Designing an antibody against ferrous iron transport protein A

The target is ferrous iron transport protein A from Calditrichota. Its binding site combines a helix bearing charged and hydrophobic side chains with an exposed strand edge and nearby loops.

Target sequence: METRKRLTELLPGDQAIISKIEFADGETVRLRDLGLNEGIPVRVVRYAPLGDPIEIKFRGFYLSMRKAIARHVLVAESEKAADEVTAL

Starting antibody Fv: VH: QVQLQESGPGLVQPSQSLSITCTVSGFSLKDYAVHWVRQSPGKGLEWLGVIAQYDIILYNAAFISRLSISKDNSKSQVFFKMNSLQTNDTAIYFCVRNLKSVIVLAYWGQGTLVTVSA VL: DVLMTQTPLSLPVSLGDQASISCRSSQTLPPKNGYIGLEWYLQKPGQSPKLLIYKVSNRFSGVPDRFSGSGSGTDFTLKISRVEAADLGVYYCFQNSLSPWTFGGGTKLEIK

Here is the predicted structure of the unmutated complex.
């Protein structure tokens, strides 16, 4: 069973696969332009000291964004997702 | 007229930090992403990172431990900071404006040479 | 990382010749948002690179139509139908379809 969460519900070190990026106009289109799309494995690296922004890793990139944007990214935490992100 | 101008220190000693300021004109930093690219004899052209609309920042993972990009929209400036420089970081550093919606290195600054030497 | 291999490294030509420059990626470049992020740049001595082609085949504003780009998968080509003196310099391909985004090593177009 795969449980869908918002990316902002993950803790540093957590791994997941992006299951959906909800549309909120230009912000999410910008994420897709930068290579963040459904099926991409990600790992949360850190939150800034005040809890925002969030920094995530995906293959070859680190991405920093505000939680207001990140909350539109849905993820699935599964054994398969963890295996794929470990290969990053 | 779109213009980008890099301003950096010229000479840096090994293990020190590099700070470069990119001053832009002819467009708003709220509307266009700005990339950082360097060119060195040993590695040619390398894409380092981008600061995009909505304060989204993307870094090349090879540089994440020592690179930070930021901007001040009101001053029309983008800031590049890289720590722990070594001699193989000697390069010309460019800031580059994107197109509006497509990731493309459309408008380049003149570049600033940074030499890392003991 | 995606390696972008350009051939030839040096391409000597006479003015008026057709020139063809190859860029090969180590992995298939997938479409993103309906296009492949493959670009060509020209750098003349002492200058910054200038964009010529993006999305494999789209000419940037002001680029003459004697420049054309093509390709898919791993194989991409820049053609110049009639080389002029202003076309001399080093050509670079760049991919931004797969992370990390990477440049080719360059092809120098020079007079015989």
């Amino acid at each position: 069973m795969e449980t869908r969460k918002r990316l902002t519900e993950l803790l540093p070190g957590d791994q997941a696969i992006i299951s959906k990026i909800e549309f909120a106009d230009g912000e999410t289109v910008r994420l897709r332009d930068l290579g963040l799309n459904e099926g991409i494995p990600v790992r949360v690296v850190r939150y800034a000291p005040l809890g925002d922004p969030i920094e995530i890793k995906f293959r070859g990139f680190y991405l920093s964004m505000r939680k207001a944007i990140a909350r539109h990214v849905l993820v699935a935490e599964s054994e398969k997702a963890a295996d794929e992100v470990t290969a990053l | 007229q779109v213009q980008l101008q890099e301003s950096g220190p010229g000479l840096v000693q090994p293990s020190q930090s590099l700070s470069i300021t990119c001053t832009v004109s002819g467009f708003s930093l709220k509307d266009y992403a700005v990339h950082w690219v360097r060119q060195s004899p040993g590695k040619g052209l390398e894409w380092l990172g981008v600061i995009a609309q909505y304060d989204i920042i993307l870094y090349n993972a090879a540089f994440i431990s020592r690179l930070s990009i930021s901007k001040d929209n009101s001053k029309s400036q983008v800031f590049f900071k890289m720590n722990s420089l070594q001699t193989n970081d000697t390069a010309i550093y460019f800031c580059v404006r994107n197109l509006k919606s497509v990731i493309v290195l459309a408008y380049w600054g003149q570049g600033t040479l940074v030499t890392v030497s003991a | 990382d995606v390696l972008m291999t350009q051939t030839p490294l040096s391409l000597p030509v006479s003015l008026g010749d057709q020139a063809s420059i190859s860029c090969r990626s180590s992995q298939t470049l997938p479409p993103k948002n309906g296009y492949i992020g493959l670009e060509w740049y020209l750098q003349k001595p002492g200058q910054s690179p200038k964009l010529l082609i993006y999305k494999v085949s789209n000419r940037f504003s002001g680029v003459p139509d004697r420049f054309s780009g093509s390709g898919s998968g791993t194989d991409f080509t820049l053609k110049i139908s009639r080389v002029e003196a202003a076309d001399l310099g080093v050509y670079y391909c760049f991919q931004n379809s797969l992370s990390p985004w990477t440049f080719g090593g360059g092809t120098k177009l020079e007079i015989k």

Every structure and binding outcome described here is computed rather than measured. Antibody residues carry H: or L: for the heavy or light chain, each numbered sequentially; unprefixed residues belong to the target.

Initially, H:Ile57 and H:Tyr59 of CDR-H2 pair backbone to backbone with Ser64 and Tyr62 on the strand, while CDR-H3 and CDR-L1 meet the helix around Arg30 and Asp33. Each design is built on, and compared with, the best so far, called the incumbent.

Swapping L:Lys32 to Arg seems favorable to predicted binding. Either residue at this CDR-L1 position hydrogen-bonds to the Asp33 backbone, so the gain may be indirect: L:Asn33 adds a bond to the Arg32 backbone and L:Ser99 reaches Arg59, although H:Lys100 loses its bond to Arg30. This design becomes the incumbent.

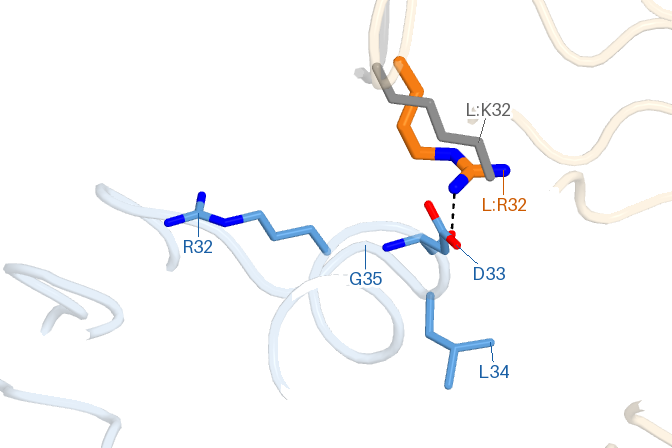
L:Lys32 to Arg near Arg32 and Asp33, with the old side chain gray, the new one orange and target residues blue. Only one of the repeated predictions is pictured each time, with dashes for its possible hydrogen bonds; the description keeps to bonds found in a majority of the models.

For modelled binding, H:Tyr54 to Gly with L:Arg32 to Lys is detrimental. Glycine removes the CDR-H2 ring that rests against Gly26 and Glu27, and H:Ile56 loses Leu31 and Leu63. Lost packing is a plausible cause, but the design also undoes the previous swap. The incumbent stays.

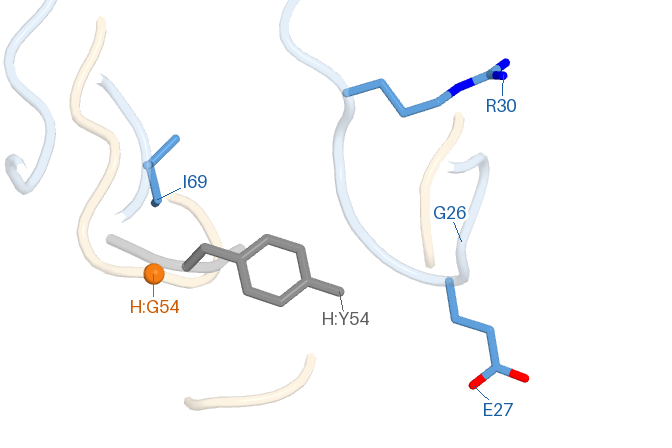
H:Tyr54 to Gly beside Gly26, Glu27, Arg30 and Ile69.

Following H:Ile103 to Leu and L:Arg32 to Trp, the antibody is predicted to bind more strongly. The CDR-H3 side chain shifts from Asp33 to Leu34, a more natural partner for a hydrocarbon. Tryptophan keeps the bond to the Asp33 backbone and spreads its ring over Leu34, Gly35, Arg59 and Phe61. Either swap could contribute, and both are carried forward.

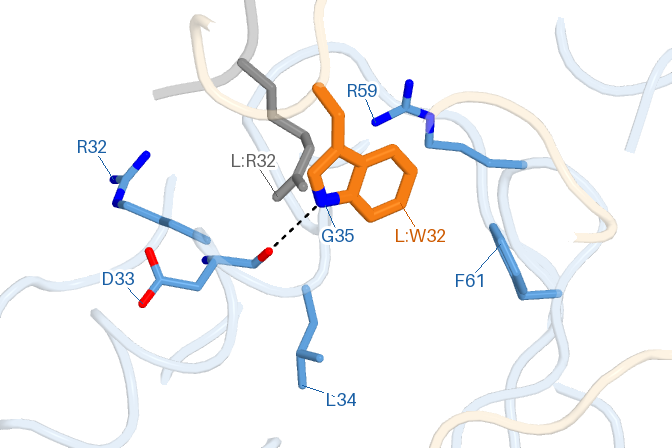
L:Arg32 to Trp among Asp33, Leu34, Gly35, Arg59 and Phe61.

The computed affinity with H:Ile56 to Asp and H:Leu58 to Ile trails the incumbent's by far. In the incumbent, these CDR-H2 residues cover a hydrophobic patch including Leu31, Leu34, Phe58, Phe61 and Leu63. The variant cannot be placed reliably, so its contacts are unknown. Burying a charge here is probably costly, though isoleucine's branching may also matter. Neither swap is kept.

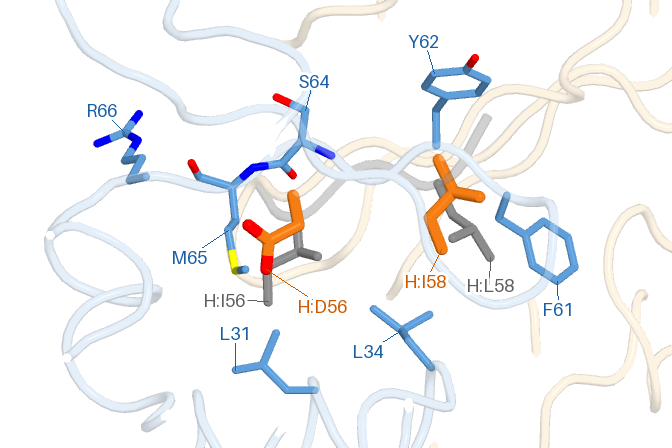
H:Ile56 to Asp and H:Leu58 to Ile, laid onto the earlier pose near Leu31, Leu34 and Phe61.

For H:Tyr54 to Val with H:Asp55 to Ala, the prediction is a steep decline from the incumbent. Valine meets Ile69 instead of Gly26 and Glu27, while alanine gives up a salt bridge to Arg66 and only grazes Ser64. Either loss could be responsible, and the design is dropped.

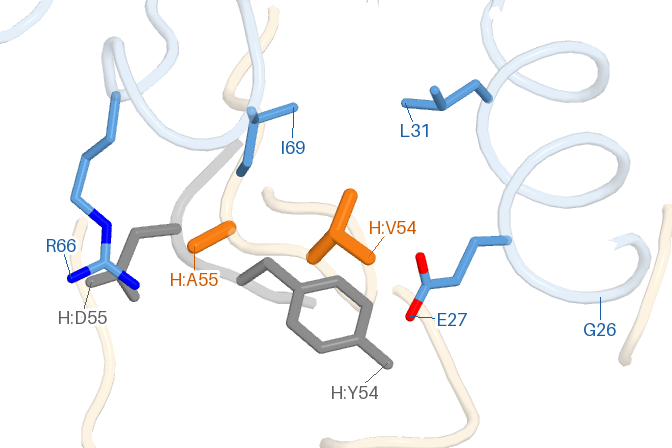
H:Tyr54 to Val and H:Asp55 to Ala near Gly26, Glu27, Arg66 and Ile69.

Placed in the incumbent, H:Tyr54 to Met with H:Tyr59 to Val appears highly unfavorable to predicted binding. Methionine touches Glu27 and Ile69 and bonds to Arg66 through its backbone, but leaves Gly26. Valine preserves the backbone pairing with Tyr62. These modest shifts hardly explain the size of the drop, though one or both rings may help shape CDR-H2. Both tyrosines stay.

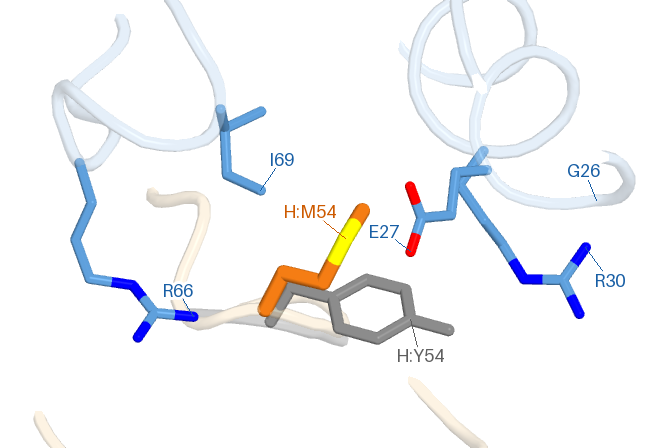
H:Tyr54 to Met beside Gly26, Glu27, Arg66 and Ile69.

For computed binding, L:Trp101 to Phe is severely detrimental. Both versions of this CDR-L3 residue contact Phe61, so the contacts offer no clear explanation. Perhaps the larger ring fills the space better or supports neighboring loops. Tryptophan is retained.

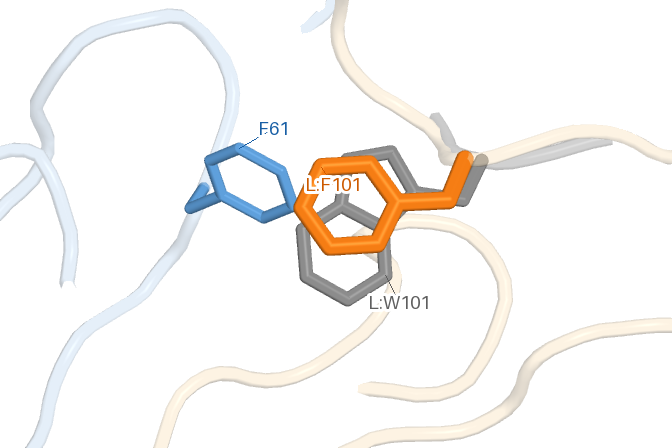
L:Trp101 to Phe next to Phe61.

After H:Ser101 to Asp, the antibody is expected to bind about as strongly as before. The CDR-H3 serine only brushes Arg30 and Asp33. Aspartate forms a salt bridge with the former but sits near the negative charge of the latter, so attraction and repulsion may cancel. The swap is not adopted.

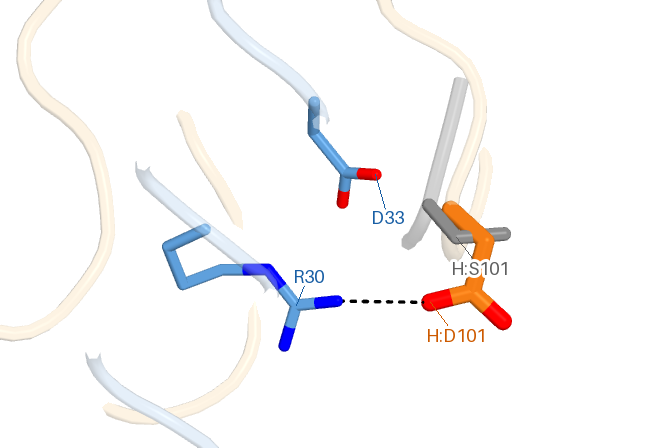
H:Ser101 to Asp with Arg30 and Asp33.

The predicted affinity conferred by H:Leu58 to Phe falls far below the incumbent's. Phenylalanine keeps leucine's partners, Phe58, Phe61 and Leu63, and adds Leu34. Touching more residues need not mean fitting better, and the rigid ring may crowd this patch. Leucine stays.

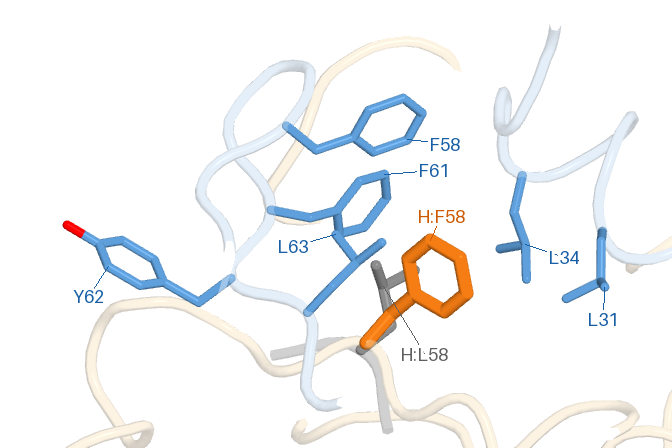
H:Leu58 to Phe among Leu34, Phe58, Phe61 and Leu63.

With H:Tyr59 to Phe and L:Ser97 to Trp, modelled affinity declines sharply. In the incumbent, the tyrosine pairs with the Tyr62 backbone and the CDR-L3 serine lies just within reach of Arg59. No trustworthy arrangement emerges for the variant, leaving the missing hydroxyl and the added bulk both suspect. The design is discarded.

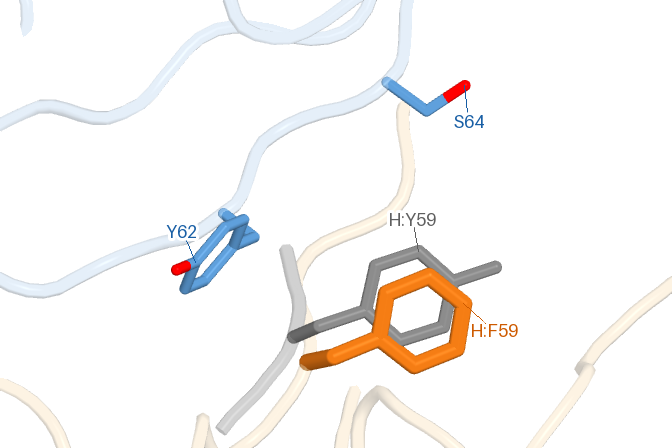
H:Tyr59 to Phe beside Tyr62 and Ser64.

It seems that H:Asn98 to Ser with H:Val102 to Leu favors predicted binding. Neither CDR-H3 position holds the target steadily beforehand, and afterward the serine merely skims Arg30. However, the H:Ser101 backbone now bonds to Arg30, and L:Asn33 to the Asp33 backbone, suggesting better-seated loops. Both swaps enter the incumbent.

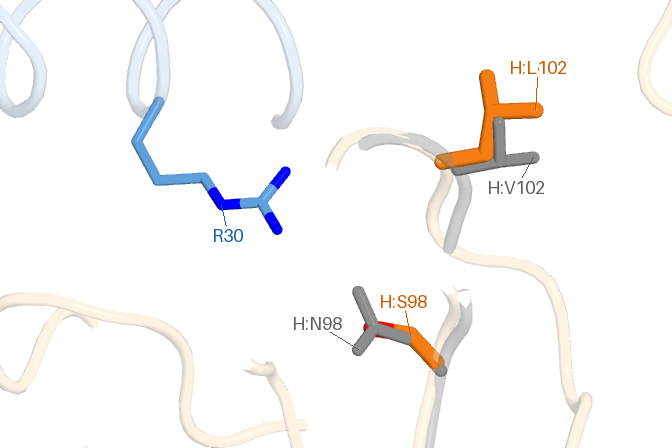
H:Asn98 to Ser and H:Val102 to Leu, shown with Arg30.

For predicted binding, H:Gln53 to Glu with L:Trp32 to Arg is detrimental. In CDR-H2, glutamate replaces a hydrogen bond and packing against Arg30 with a salt bridge. Arginine bridges to Asp33 but abandons Leu34, Gly35, Arg59 and Phe61. The new charge pairs apparently cannot repay the lost contacts, and the incumbent stands.

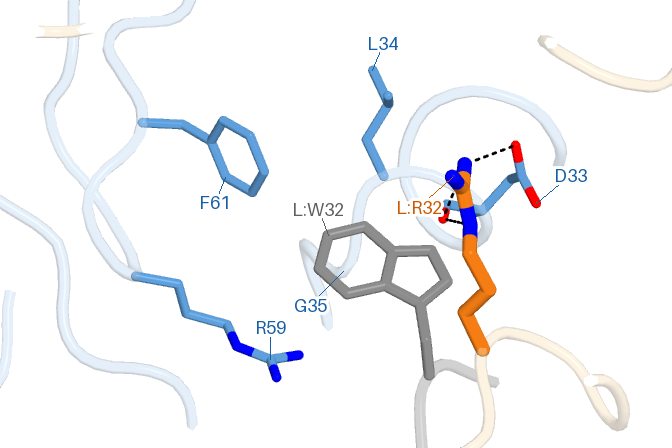
L:Trp32 to Arg near Asp33, Leu34, Gly35, Arg59 and Phe61.

Following H:Ser101 to Gly and L:Trp32 to Arg, the antibody is computed to bind more weakly. The tryptophan's packing disappears again, and Arg30 loses its hydrogen bonds with H:Ser101, H:Lys100 and H:Gln53. Glycine may loosen CDR-H3, but its share of the decline is unclear. Neither swap is kept.

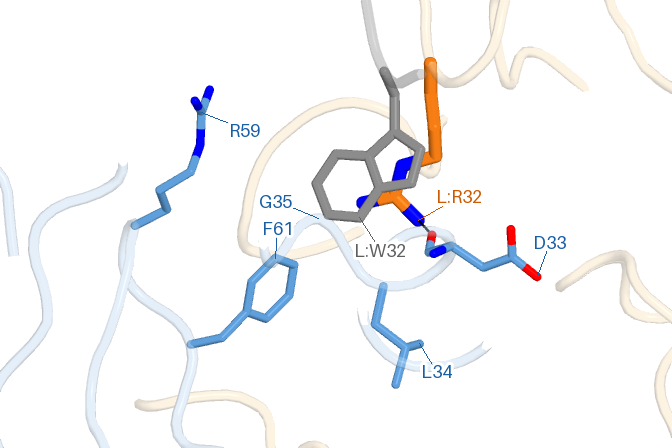
L:Trp32 to Arg, shown with Asp33, Leu34 and Phe61.

The modelled affinity conferred by H:Gln53 to Glu alone roughly equals the incumbent's. A salt bridge replaces glutamine's contacts with Arg30, while H:Ser101 loses its bond to that residue, perhaps an even trade. This points to L:Trp32 to Arg as the liability when those swaps were paired. Glutamine stays.

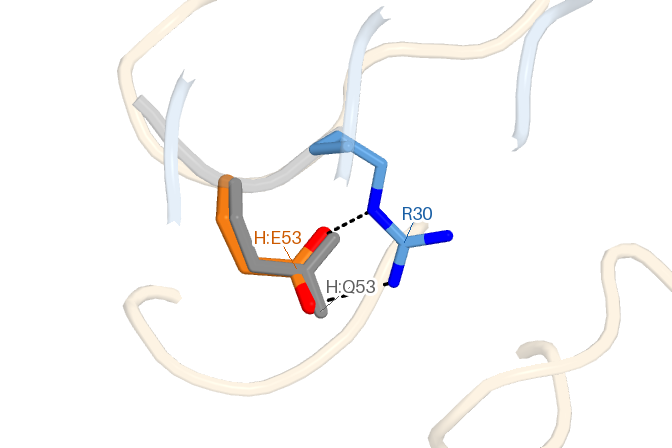
H:Gln53 to Glu beside Arg30.

For L:Trp32 to Arg with L:Leu98 to Gly, predicted affinity shows little departure from the incumbent. Arginine retains only the Asp33 backbone bond. In CDR-L3, glycine lightly touches Phe61 where leucine had no steady partner, and elsewhere H:Leu58 gains Leu34 and H:Leu103 gains Asp33. Glycine may allow an adjustment that offsets the missing ring. The incumbent is unchanged.

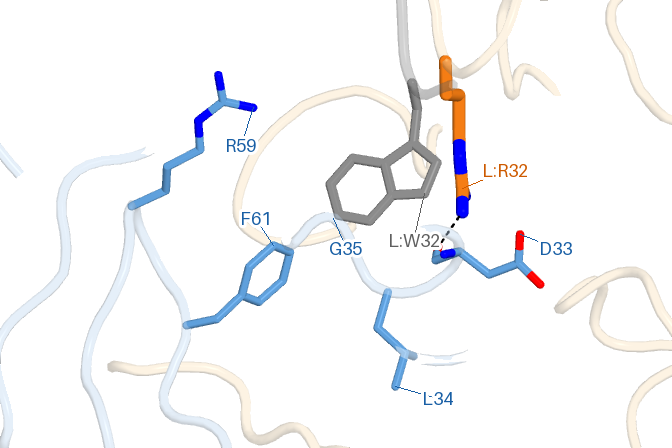
L:Trp32 to Arg alongside Asp33, Gly35, Arg59 and Phe61.

The best design carries H:Asn98 to Ser, H:Val102 to Leu, H:Ile103 to Leu and L:Lys32 to Trp, and is predicted to bind far better than the start, with a confidently modelled interface.

Final sequence: VH: QVQLQESGPGLVQPSQSLSITCTVSGFSLKDYAVHWVRQSPGKGLEWLGVIAQYDIILYNAAFISRLSISKDNSKSQVFFKMNSLQTNDTAIYFCVRSLKSLLVLAYWGQGTLVTVSA VL: DVLMTQTPLSLPVSLGDQASISCRSSQTLPPWNGYIGLEWYLQKPGQSPKLLIYKVSNRFSGVPDRFSGSGSGTDFTLKISRVEAADLGVYYCFQNSLSPWTFGGGTKLEIK

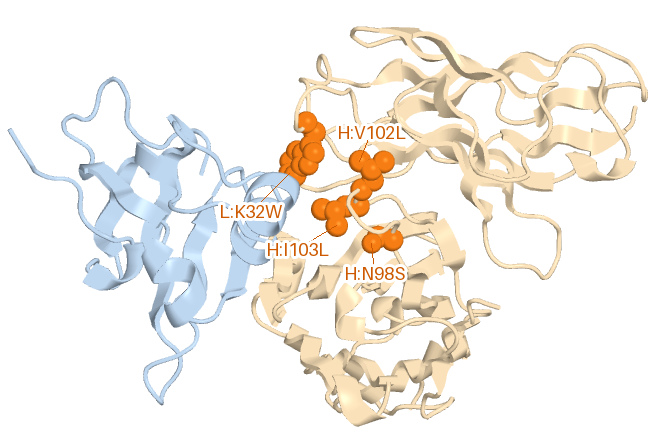
The final complex, with the target pale blue, the antibody pale orange and side chains that differ from the start as orange spheres.

The predictions favor a binder that pairs its backbone with Tyr62 and Ser64 and covers the adjacent hydrophobic patch with aliphatic H:Ile56 and H:Leu58. They favor L:Trp101 against Phe61, and L:Trp32, which combines a hydrogen bond with broad packing, although arginine does about as well there when accompanied by L:Gly98. Evidence from paired swaps also supports aromatic H:Tyr54 and H:Tyr59, acidic H:Asp55, and a CDR-H3 with H:Ser98, H:Leu102 and H:Leu103 that offers its backbone to Arg30.

They disfavor a ring at H:Leu58, a smaller ring at L:Trp101 and, less certainly, a charge at H:Ile56 or bulk at L:Ser97. New salt bridges to Arg30 bring no predicted gain, so well-fitted packing and backbone hydrogen bonds appear to count for more than added charge.